The starting design is a nanobody that sits against strands and loops of an SRPBCC family protein from Streptomyces alkaliphilus, using all three of its CDR loops and part of its framework. The structures here are computed, and every effect on binding is a prediction drawn from them, not a measurement.

Target sequence: MLKVGSLDSPSAALTLSRPVRPFDDELMLDFLVTARGEWGRVETAVSVWVTDGLGDFLASLSEDFRGWKGSRVWKSPDHSLRVSAEHRSRGRVHLTWTLSGTDIERPWDFSCTTVHPAGEDMRHLAADVRDFLRVATE

Starting nanobody: QVQLQESGGGLVQAGGSLRLSCAVSGITSDRYFIYWYRQAPGKQRELVAIISSDGLTYYADSAKGRFTISRDNTKNTVYLQMDNLKPEDTAVYYCNAIVDYVEYWGQGTQVTVSS

Predicted starting complex, target first:
Amino acid sequence: MLKVGSLDSPSAALTLSRPVRPFDDELMLDFLVTARGEWGRVETAVSVWVTDGLGDFLASLSEDFRGWKGSRVWKSPDHSLRVSAEHRSRGRVHLTWTLSGTDIERPWDFSCTTVHPAGEDMRHLAADVRDFLRVATE
Amino acid sequence: QVQLQESGGGLVQAGGSLRLSCAVSGITSDRYFIYWYRQAPGKQRELVAIISSDGLTYYADSAKGRFTISRDNTKNTVYLQMDNLKPEDTAVYYCNAIVDYVEYWGQGTQVTVSS
């Protein structure tokens, strides 16, 4: 289980859990994303490529610690998770995590934002996500 | 300077086929992901299909078995082959790309399926 930290008090505690390779196809792996607050929780399953963009996306943010214009975006192949990143003042990276249900008959989404110091703290997050996803390949 | 241009939309009878194209310009690399979305009047935009830079594909349940996404990197173009079209497929179809983690949208192409 991986808890995503934040410099502020985010509206929800965000966790990644239960990484698995549902088939021996070497192409996809699954995990759960859970957002929990006083109001309850939302949770969705996320399918990603084994050659994963999420860890690499976060690592790319740490490499550009001086910042970038606008938003950088990663989206899971199944559309269940979107992460957008803005570099703001005081070297702070704002990650907006958008969770979406995949049931077309009961559509929903939920967003929360976590705040991270650019550079080393972002590098640690990227490493933690890579390690979390690597466990599924064992 | 990255631009996406959709084409291939039009009017077709139920059971018919269309092929949509998304031409990508203004890039120096074939490392990009292309998403096809659609939006019917009064409905939310929904995912249809995705193709990765390596040619891996993913389909929404509404598209599985009827639609095929493919790419031609020599032309920087992604295709959506839509077969056995139904009136429920009537929508504006949008091409969306993420290039070096920056998101771009096309203007959309109308697909109308008559009964």

Residues are numbered sequentially along each chain, not by an antibody scheme. The binder's Tyr35, Tyr37, Asn96, Ile98 and Glu103 gather around target Lys75. Binder Phe33, Ser52 and Leu56 lie against target Trp49, while Ile50 and Tyr58 of CDR2 meet the target loop carrying Pro77. From CDR3, Tyr101 reaches a target helix and a neighboring strand.

What does G55D do in CDR2? The design ranks about the same, and the starting nanobody remains the parent sequence. Neither glycine nor aspartate makes steady contact with the target, which probably explains why the added charge matters little. Elsewhere, binder Glu46 gains contact with target Ile104, while binder Ser52 and Ile98 lose touch with target Trp49 and Val73, respectively.

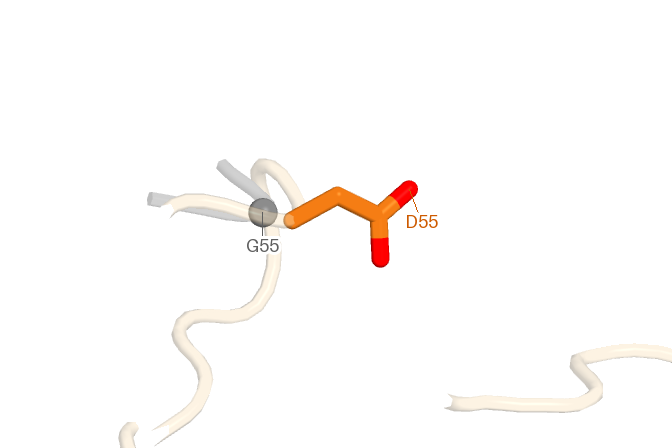
G55D is shown with the old residue in gray and the new in orange; target residues, blue in the close-ups, are too distant to be drawn here. Only one of the repeated predictions is pictured each time, with dashes for its possible hydrogen bonds; only those that persist from model to model count as bonds in the text.

How does a larger aromatic ring fare in CDR2, with Y58W? The predicted effect is negative. Binder Tyr58 rests against target Pro77 and Asp78, whereas tryptophan keeps only the Asp78 contact. The double ring may fit this loop less comfortably, and the mutation is dropped.

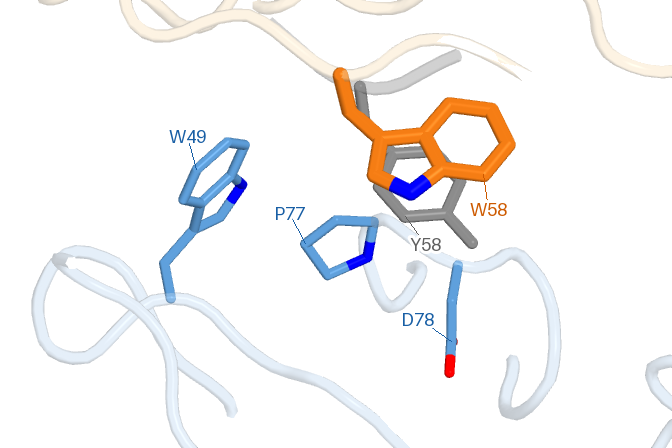
Y58W is shown with target Trp49, Pro77 and Asp78.

What happens when Y101D puts an acid in CDR3? It ranks far worse. Binder Tyr101 lies against Phe57 and Ser60 in the target helix and Arg72 in the strand, and its backbone hydrogen-bonds to that of target Val73. Aspartate offers a charge in place of that broad ring surface. The variant cannot be placed reliably on the target, so its contacts are unknown.

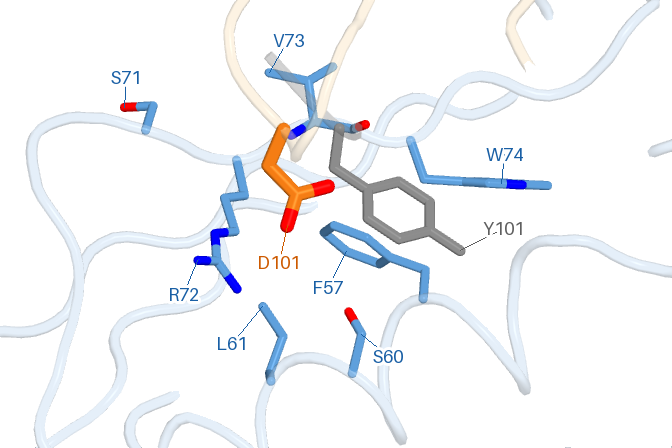
Y101D is laid onto the parent's pose, near target Phe57, Ser60, Arg72 and Val73.

And what of a neutral amide there, Y101Q? This too ranks far worse than the parent sequence, again without a dependable binding arrangement. Since glutamine is uncharged, the acid alone is unlikely to explain the previous trial. Loss of the ring's packing is a plausible cause of both results.

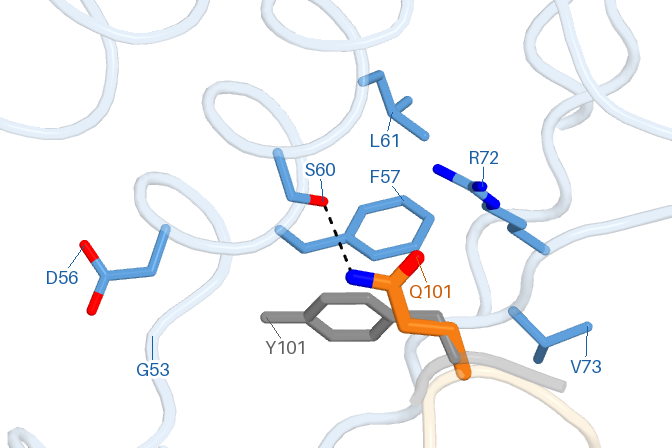
Y101Q appears with target Asp56, Phe57, Ser60, Arg72 and Val73.

How does the design respond to I50K in CDR2? It ranks worse. Binder Ile50 touches target Pro77; lysine keeps that contact, reaches target Trp49 and hydrogen-bonds to the backbone of target Lys75. Binder Gln44 and Glu46 also pick up target Pro107 and Ile104. The added contacts do not explain the decline, though partly burying a positive charge near a target lysine may cost more than they return.

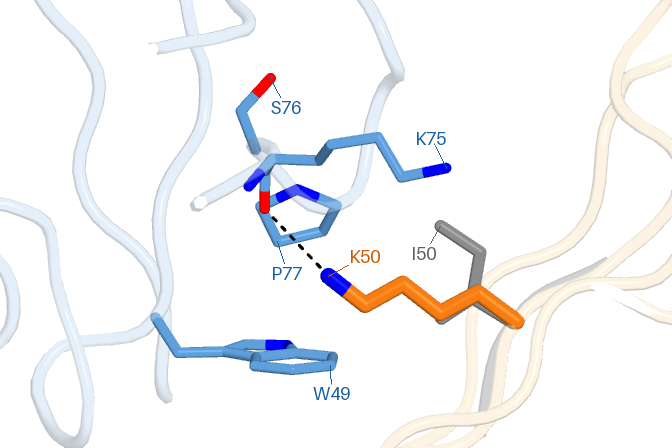
I50K is shown beside target Trp49, Lys75, Ser76 and Pro77.

What follows from Y58N, which trades a CDR2 ring for a short amide? The predicted effect is strongly positive, and this variant becomes the parent sequence. Where tyrosine leaned on target Pro77 and Asp78, asparagine hydrogen-bonds to the Pro77 backbone. Proline's carbonyl oxygen is an acceptor, and the amide seems to have the right reach to donate to it. In the binder framework, Leu47 gains contact with target Asp78 and Gln44 with target Pro107, suggesting that the smaller residue also lets the nanobody settle differently.

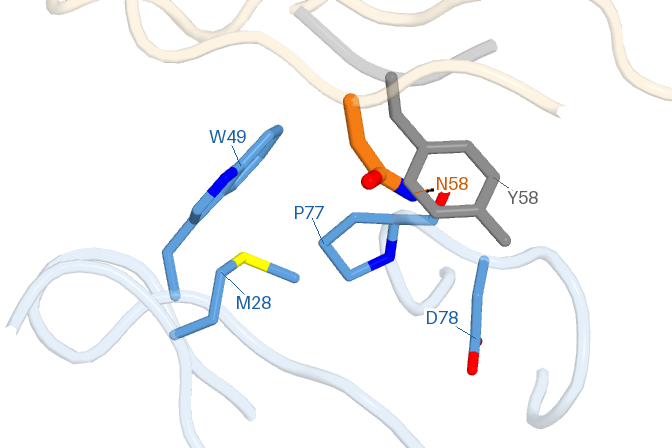
Y58N is shown with target Met28, Trp49, Pro77 and Asp78.

With Asn58 in place, what does Y101I do? The variant ranks far worse. Isoleucine is hydrophobic, but it is branched and lacks the flat ring that binder Tyr101 sets against target Phe57, Ser60 and Arg72. No trustworthy placement emerges, and the result suggests that hydrophobicity alone is not enough here.

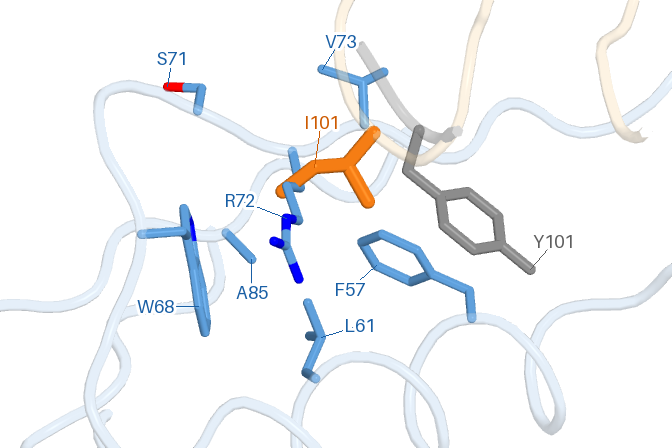
Y101I is overlaid on the parent's pose, among target Phe57, Leu61, Arg72 and Val73.

What is the effect of neutralizing a CDR3 acid with E103Q? The prediction is strongly negative. Binder Glu103 forms salt bridges with target Lys75 and Arg82 and touches target Val73. Glutamine has nearly the same shape but cannot form salt bridges, so charge is probably what matters. How this variant would sit on the target is uncertain.

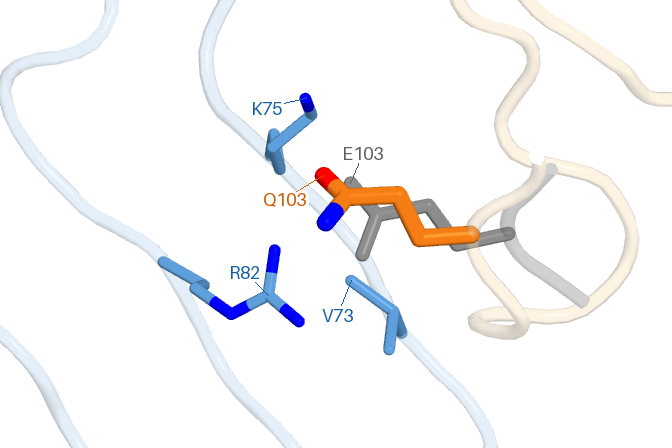
E103Q is laid onto the parent's pose, with target Val73, Lys75 and Arg82.

How does Y101D fare now that the parent sequence carries Asn58? It again ranks far worse, with no reliable model of the complex. The gain at the target's Pro77 loop apparently cannot make up for removing the binder's ring from the target helix and strand.

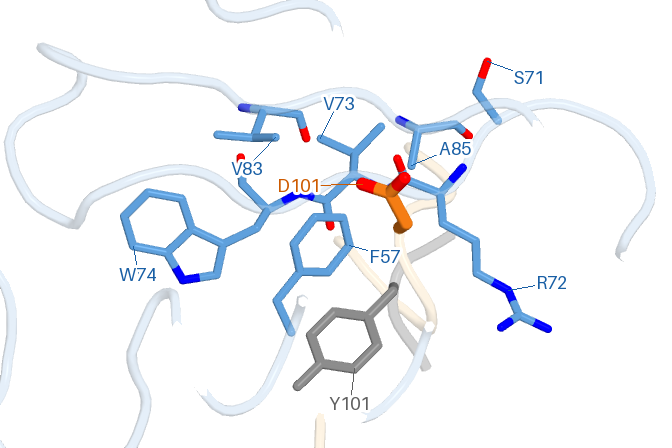
Y101D is overlaid on the pose of the Asn58 parent, near target Phe57, Arg72, Val73 and Trp74.

What comes of Y35Q in CDR1? Its predicted effect is large and negative. In the parent sequence, binder Tyr35 both lies against target Lys75 and hydrogen-bonds to its backbone. Glutamine only grazes that lysine, and binder Leu47 loses its contact with target Asp78. An amide can donate a hydrogen bond, but this one is probably too short to stand in for the tyrosine hydroxyl.

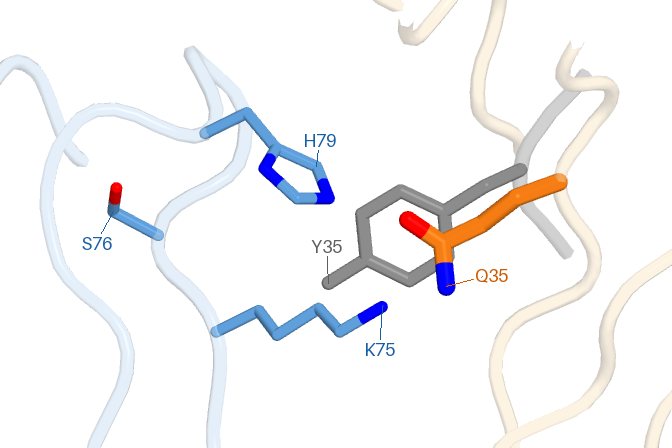
Y35Q appears beside target Lys75, Ser76 and His79.

Does removing a CDR2 side chain with S52G change the ranking? It stays about level, and the parent sequence is kept. Binder Ser52 rests on target Trp49, which glycine hardly reaches. A close approach between two acids, binder Asp54 and target Asp52, also disappears, so lost packing and relieved repulsion may offset each other.

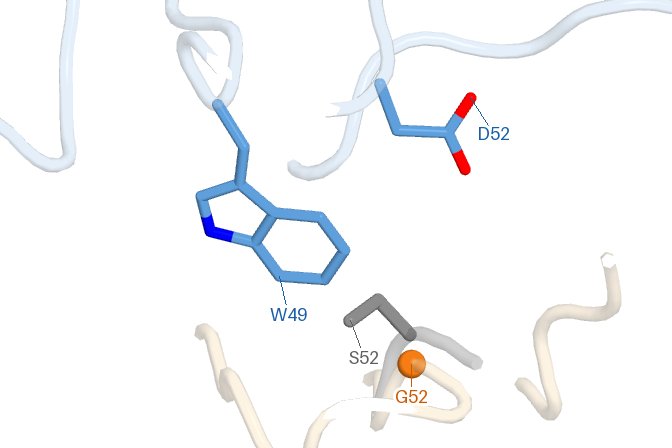
S52G is shown with target Trp49 and Asp52.

Where does N58K leave the design? It ranks far worse than the parent sequence. Lysine touches target Pro77 but does not make asparagine's hydrogen bond to its backbone. Tyrosine and tryptophan also lack that bond, which supports the inference that this position rewards a short, well-placed donor more than bulk.

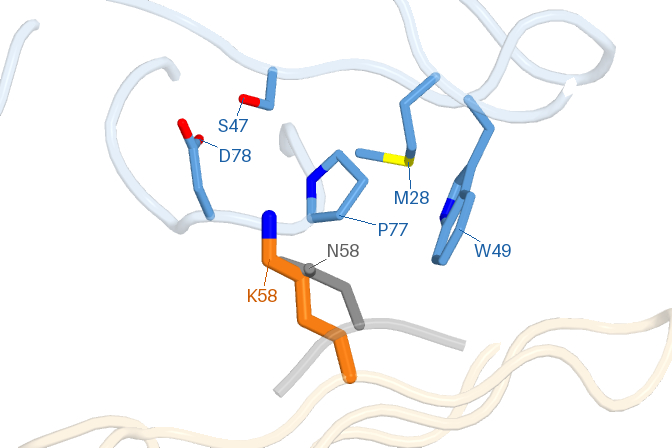
N58K is shown among target Met28, Ser47, Trp49, Pro77 and Asp78.

What does trimming a CDR2 side chain by one carbon, I50V, bring? The design ranks better, and Val50 joins Asn58 in the parent sequence. Both isoleucine and valine contact target Trp49 and Pro77 in this background, so the contacts do not account for the gain. Valine may fit the space more easily while staying nonpolar, unlike the longer, charged lysine.

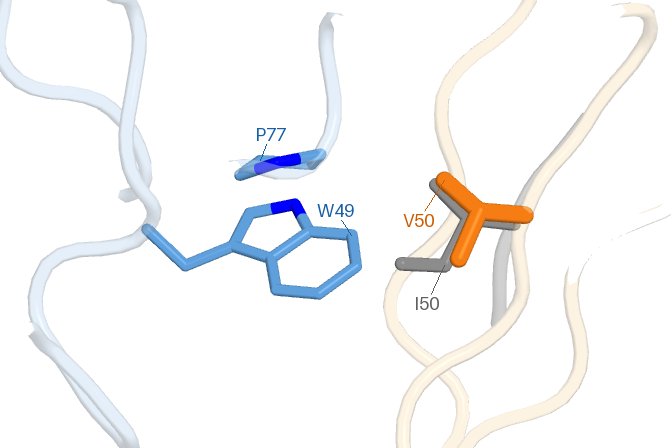
I50V appears with target Trp49 and Pro77.

How does S53H, also in CDR2, compare? The predicted effect is roughly neutral, and the mutation is not carried forward. Binder Ser53 scarcely reaches target Asp52, whereas histidine presses against it and forms a hydrogen bond. The new bond may do little more than replace those that both groups would make with water.

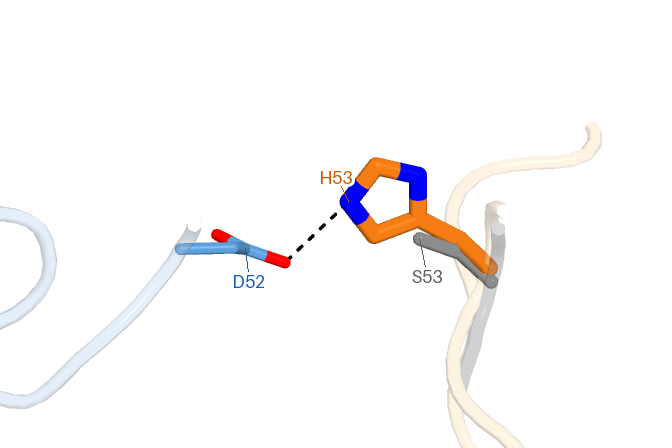
S53H is shown next to target Asp52.

What happens when L56I moves the branch point of a CDR2 side chain? The variant ranks worse, so leucine stays. Either residue contacts target Leu27 and Trp49, which leaves the difference unexplained. Branching closer to the backbone may subtly alter the fit or the shape of the binder loop.

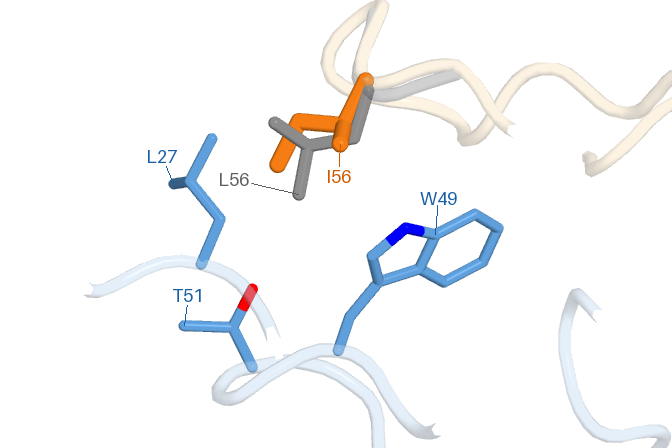
L56I is shown with target Leu27, Trp49 and Thr51.

The best design overall carries I50V and Y58N. It ranks far better than the starting nanobody, and its interface is modeled with confidence.

Final sequence: QVQLQESGGGLVQAGGSLRLSCAVSGITSDRYFIYWYRQAPGKQRELVAVISSDGLTNYADSAKGRFTISRDNTKNTVYLQMDNLKPEDTAVYYCNAIVDYVEYWGQGTQVTVSS

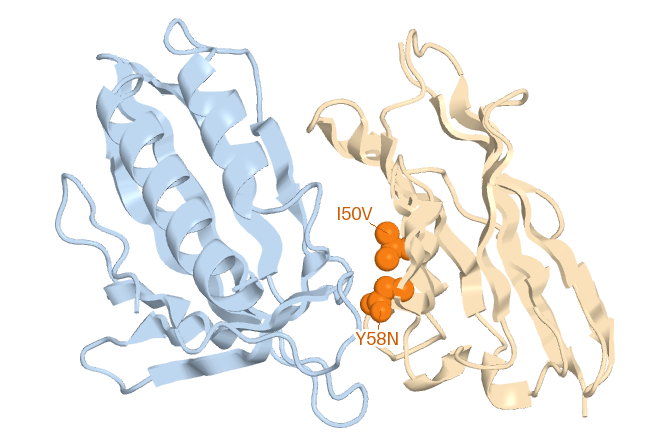
The whole final complex is shown with the target in pale blue, the binder in pale orange, and the side chains changed by I50V and Y58N as orange spheres.

Against this target, the predictions favor a binder that surrounds target Lys75. That calls for a negative charge at binder position 103, pairing with target Lys75 and Arg82, and a tyrosine at 35 that reaches the lysine's backbone. Binder Tyr37, Asn96 and Ile98 complete the cluster, though no trial tests them. At binder position 101, tyrosine against the target helix and strand is strongly preferred to aspartate, glutamine or isoleucine.

In CDR2, the predictions favor a short amide at 58 to bond with the backbone of target Pro77, a small nonpolar residue at 50 against target Trp49 and Pro77, and leucine over isoleucine at 56. They disfavor lysine at binder positions 50 and 58 and large rings at 58, and are indifferent to the mutations tried at 52, 53 and 55. Extra contacts alone do not raise predicted binding; the size, charge and reach of each side chain appear to count for more.